Client: The target is a DUF6457 domain-containing protein: MSTDLPPIEALPPIEAWVQHVCAELDVHPGLVDLRPLLDMTRDVAHQVDRPAAPVTAFIAGIAVASGGDARVVAERVSELAHAWTSEQQEVDR

The starting minibinder is: SKKPTEEDIKEFIEVAKEVLEAAVKLAKANPGNKKVIVAVLYTIIGIAAGLEIILKDAEEEEEEKKKKKKKKK

Computed backbone of the complex, before any changes:
Amino acid sequence: MSTDLPPIEALPPIEAWVQHVCAELDVHPGLVDLRPLLDMTRDVAHQVDRPAAPVTAFIAGIAVASGGDARVVAERVSELAHAWTSEQQEVDR
Amino acid sequence: SKKPTEEDIKEFIEVAKEVLEAAVKLAKANPGNKKVIVAVLYTIIGIAAGLEIILKDAEEEEEEKKKKKKKKK
Repeated sequence: MSTDLPPIEALPPIEAWVQHVCAELDVHPGLVDLRPLLDMTRDVAHQVDRPAAPVTAFIAGIAVASGGDARVVAERVSELAHAWTSEQQEVDR
Repeated sequence: SKKPTEEDIKEFIEVAKEVLEAAVKLAKANPGNKKVIVAVLYTIIGIAAGLEIILKDAEEEEEEKKKKKKKKK
């Protein structure tokens, strides 16, 4: 898969607007891609519990602020959330 | 997932307040630090996303109840 962004016409309206603004202001659109963070919060809320979502987002923000890559951090947390559910299911066995 | 109860919502709000307070304390301890601003923004996004998920879960449970009533006919 190319590292290039998809064509603007293929994106939902809000994502197309964001990409347009980023291009005009010379901002890397990866810096404003919230999708991994939103997916992470959904995974935590559903796999762990709802109040864990803001707590985990705070922790992820600290990790990113400390130099972590935002996508890598969010994907790592999502993996941890899913592993949490698997550990609970194995206890039932 | 279950329809969120009043107690579930109260617990979410209490945790959200505590986490936001922690983020604000961090910002006060590090004035002008861009890294701390990121942590505050993530916290705010997490709260908003969590609220949206609470609402989505309530809608899905209502839809499932309607489907179960139709099936019992």

Consultant: Every structure and binding effect here is computed, not measured.

Client: Binder S1 is a loop residue with no lasting target contact. Does S1Y leave binding intact?

Consultant: No, it impairs predicted binding. The variant has no reliable bound position, so contacts cannot explain why.

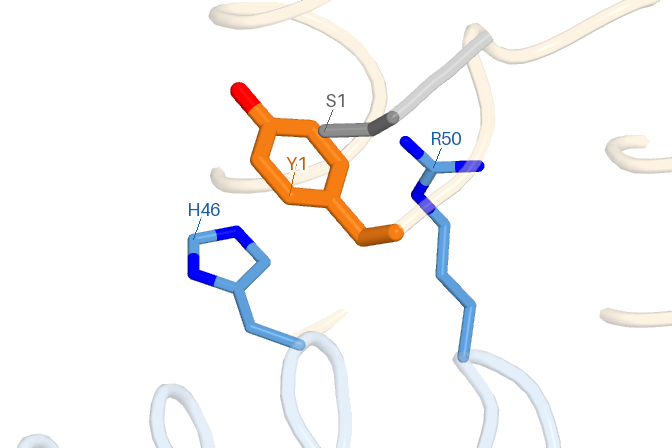
S1Y with target H46 and R50, showing the old side chain in gray, the new in orange and target residues in blue. Dashes in these pictures mark polar contacts in a single prediction; the discussion ignores those that don't recur across predictions.

Client: Would K2P mature affinity? This loop lysine has a backbone hydrogen bond to target R50.

Consultant: No, predicted affinity stays flat. Proline retains that bond, suggesting the lysine side chain is dispensable. Only improvements carry forward, so the baseline stands.

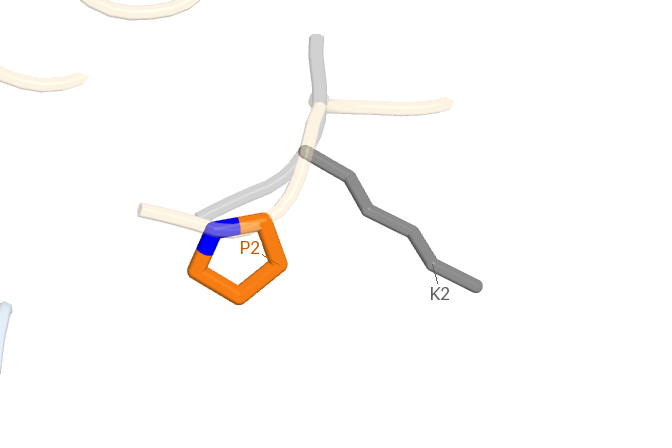
K2P, with no target residue close enough to show.

Client: How does A22G compare with the baseline? The alanine, in the binder's first helix, rests against target F58.

Consultant: It matches the baseline closely in modelled affinity. Glycine gives up the contact, which probably contributes little.

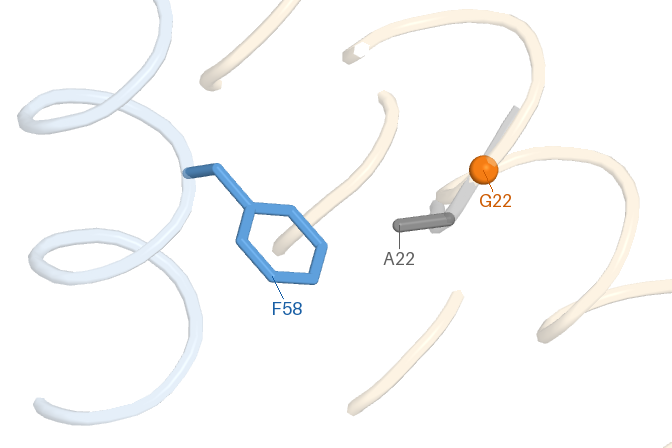
A22G with target F58.

Client: Further along that helix, L26 grazes target F58. Does binding survive L26Q unharmed?

Consultant: No, it is predicted to weaken. Glutamine holds no consistent contact, and its polar amide may be a poorer neighbor for the aromatic ring than leucine.

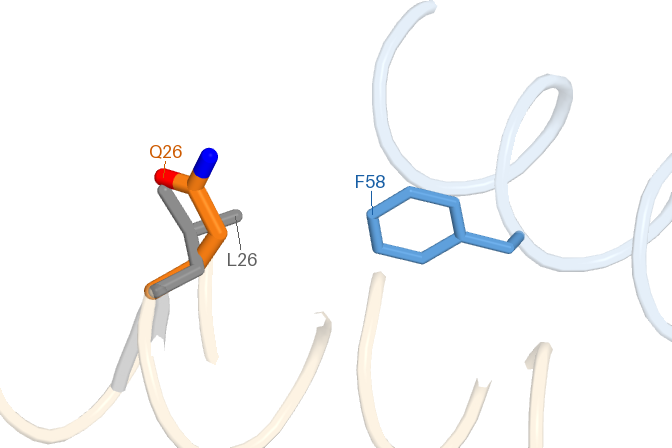
L26Q with target F58.

Client: F12, also in the first helix, lies against target R50, P51 and P54. Is F12I an affinity-maturing swap?

Consultant: No, it erodes computed affinity, and the binder's placement becomes uncertain. A branched side chain probably cannot replace a flat ring against the two prolines.

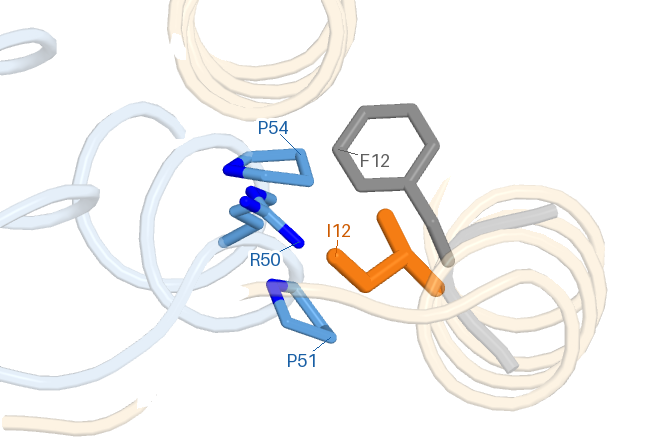
F12I overlaid on the baseline pose, with target R50, P51 and P54.

Client: I47, in the binder's second helix, only brushes target P54. How does I47K measure up?

Consultant: It falls far short of the baseline in predicted affinity. No dependable pose emerges, but the swap may bury a charge in nonpolar surroundings or disturb the binder's fold.

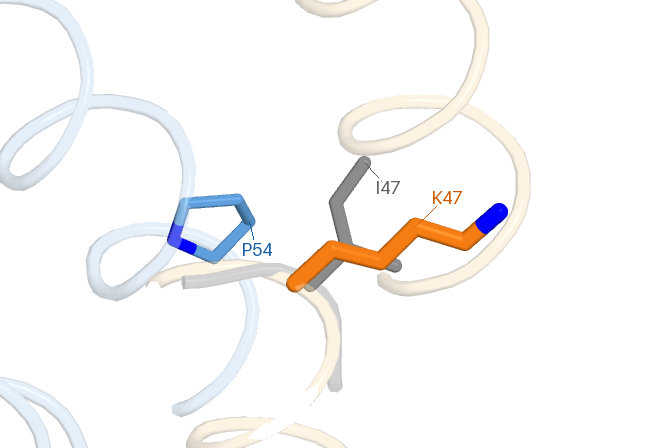
I47K overlaid on the baseline pose, with target P54.

Client: Does Y42M preserve binding? This second-helix tyrosine nestles among target L37, A60, G61 and V64.

Consultant: No, binding is expected to suffer. The variant cannot be placed with confidence; flexible methionine may fill that space less well than a broad ring.

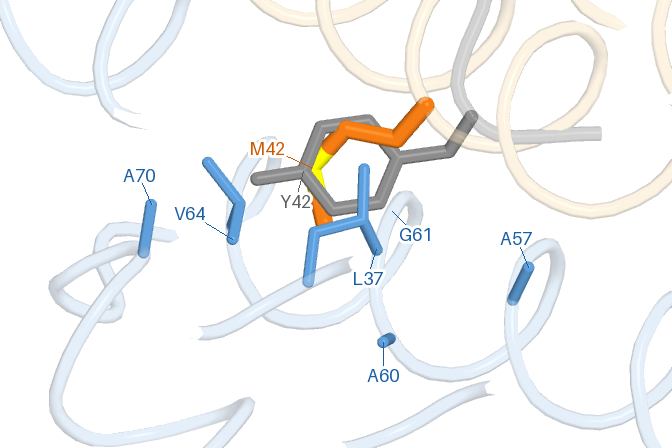
Y42M with target residues including L37, A60, G61 and V64.

Client: Back at binder I47 and its light touch on target P54, would I47R raise affinity?

Consultant: No, predicted affinity drops sharply, again without a reliable pose. Lysine and arginine together suggest that this position poorly tolerates a long, positively charged side chain.

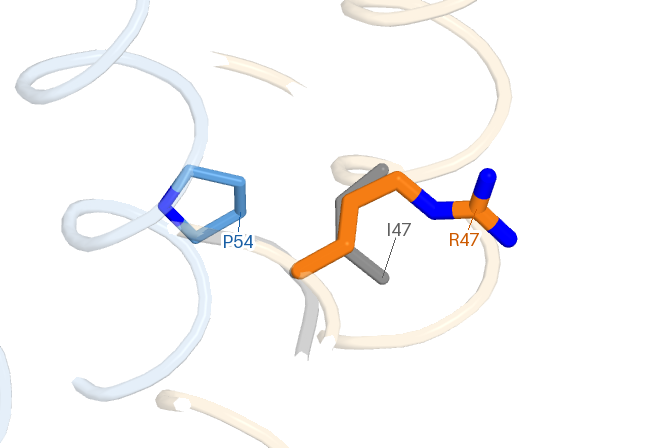
I47R overlaid on the baseline pose, with target P54.

Client: K56, in the binder's second helix, has no stable partner on the target. Where does K56E stand against the baseline?

Consultant: It outperforms it in predicted affinity. Glutamate forms a salt bridge with target R42, and binder A39 gains contact with target F58. Offering the arginine an opposite charge is the likely benefit. K56E joins the baseline.

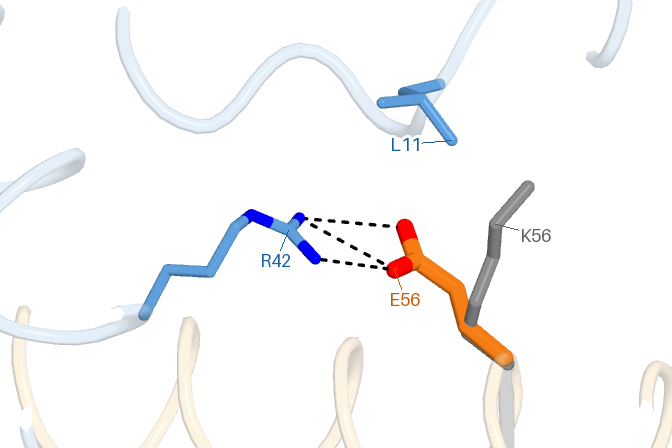
K56E with target L11 and R42, the previous binder overlaid on the new pose.

Client: The binder's terminal loop residue, K73, makes no sustained target contact. Does K73Q leave binding intact?

Consultant: Yes, modelled binding is essentially untouched. Glutamine finds no partner either. Binder A39 and I47 lose their packing against target F58 and P54, respectively, at no evident cost.

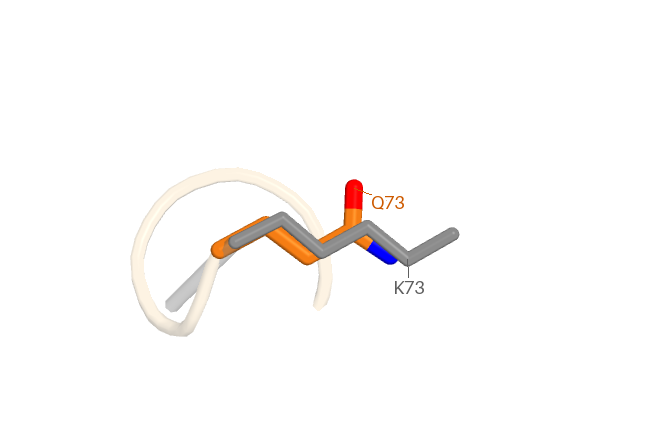
K73Q, with no target residue within drawing range.

Client: Would K34I count as affinity-maturing? This second-helix lysine has no regular contact with the target.

Consultant: No, computed affinity stays level. Isoleucine does not engage the target either, so the baseline keeps lysine.

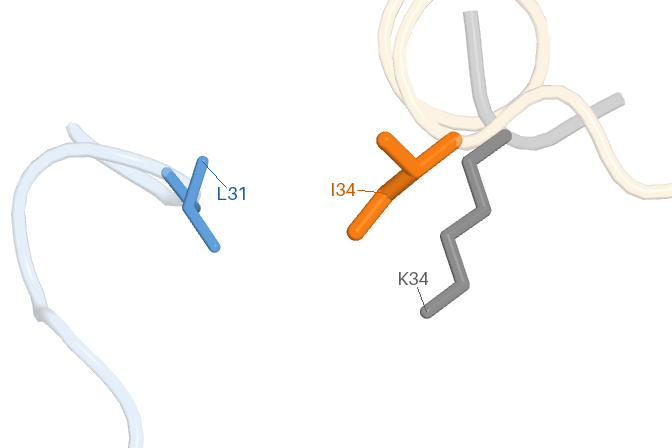
K34I with target L31.

Client: How does F12M compare, given that the binder's ring sits against target R50, P51 and P54?

Consultant: Its predicted affinity is far below the baseline's. Methionine reaches the same three residues, so the contacts alone do not explain it. Taken with F12I, this suggests the ring's shape and rigidity matter.

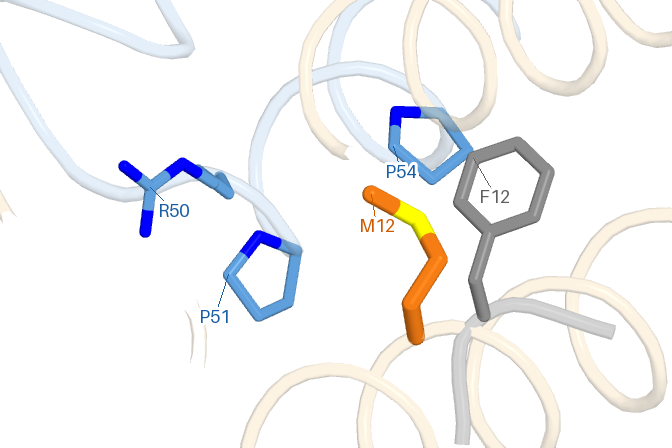
F12M with target R50, P51 and P54.

Client: I9, in the binder's first helix, has no persistent target contact. Does binding hold with I9V?

Consultant: Yes, it is predicted to be about the same. Valine also stays off the target, and trimming this side chain seems tolerated.

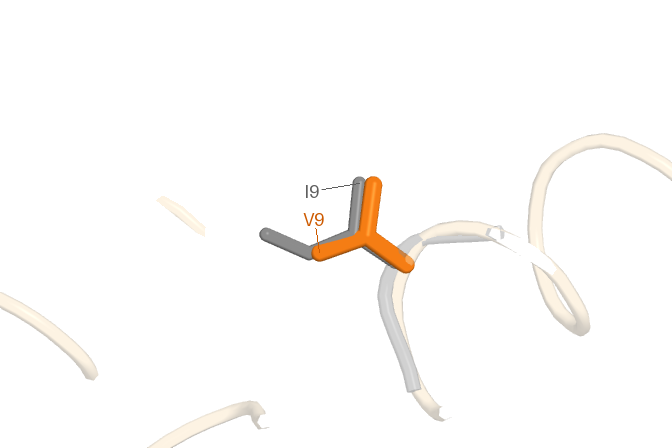
I9V, with no target residue near enough to draw.

Client: K35, in the binder's second helix, leans on target A65. Would K35V mature affinity?

Consultant: Yes, predicted affinity rises. Valine keeps target A65 and adds target I62, a nonpolar patch that plausibly prefers a compact hydrophobic group to a charged one. The baseline now carries K35V/K56E.

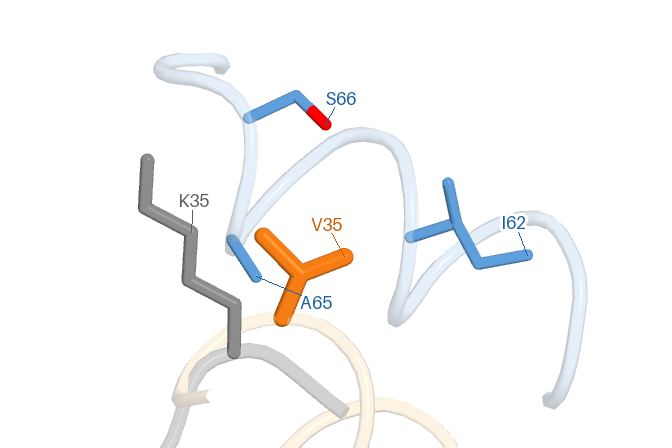
K35V with target I62, A65 and S66, the previous binder overlaid on the new pose.

Client: In this baseline, binder K34 just skims target A65. How does K34I compare here?

Consultant: It beats the baseline in computed affinity and is kept. Isoleucine lightly touches target V27 and A65, while binder I45 and A49 regain contact with target L34 and T41, respectively. The same swap is neutral beside K35, so the neighboring valine may help it reseat the helix.

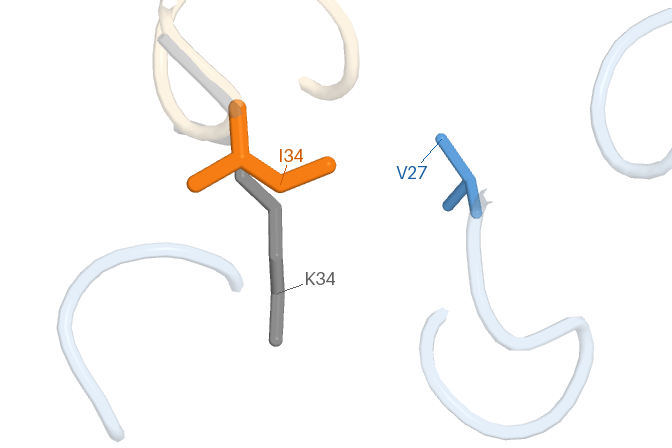
K34I with target V27, the previous binder overlaid on the new pose.

Client: Binder V35 fits against target I62 and A65. Does V35F leave binding intact?

Consultant: No, it severely impairs predicted binding. Phenylalanine retains only target A65. Binder Y42 also loses a hydrogen bond to the backbone of target L31, and binder A49 parts from target T41. The ring is probably too bulky and displaces the helix.

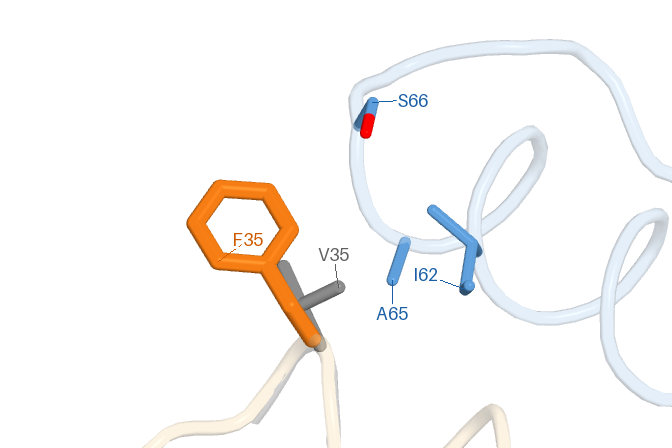
V35F with target I62, A65 and S66.

Client: Which design comes out best overall?

Consultant: The K34I/K35V/K56E variant, which has a confidently modelled interface and is predicted to bind far better than the starting design: SKKPTEEDIKEFIEVAKEVLEAAVKLAKANPGNIVVIVAVLYTIIGIAAGLEIILEDAEEEEEEKKKKKKKKK

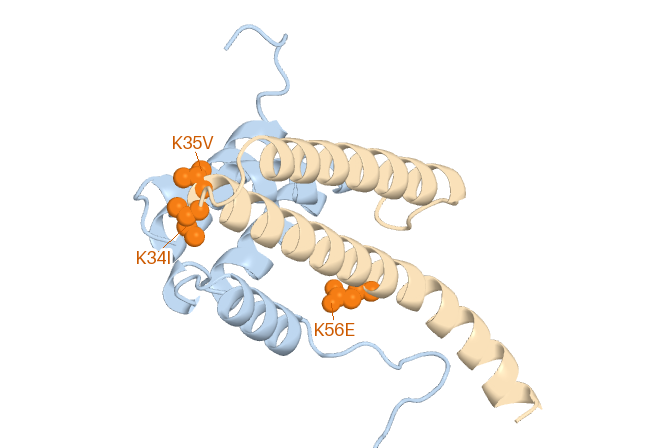
The final complex, with the target in pale blue, the binder in pale orange and side chains changed from the start as orange spheres.

Client: What does this target want from a binder?

Consultant: The predictions favor two helices presenting a largely nonpolar face with two aromatic anchors. Binder F12 covers target R50, P51 and P54, while binder Y42 sits among target L37, A60, G61 and V64 and hydrogen-bonds to the target backbone at L31. They also favor a compact hydrophobic residue at binder position 35, isoleucine at 34 once that valine is present, and a nonpolar residue at 47.

Acidic groups complement the target's arginines: binder E56 pairs with target R42, and binder D8 and D57 with target R50, although no swap tests those aspartates.

On the binder, the predictions argue most strongly against positive charge at 47, a bulky ring at 35 and methionine at 12. They also disfavor isoleucine at 12, methionine at 42, glutamine at 26 and tyrosine at 1.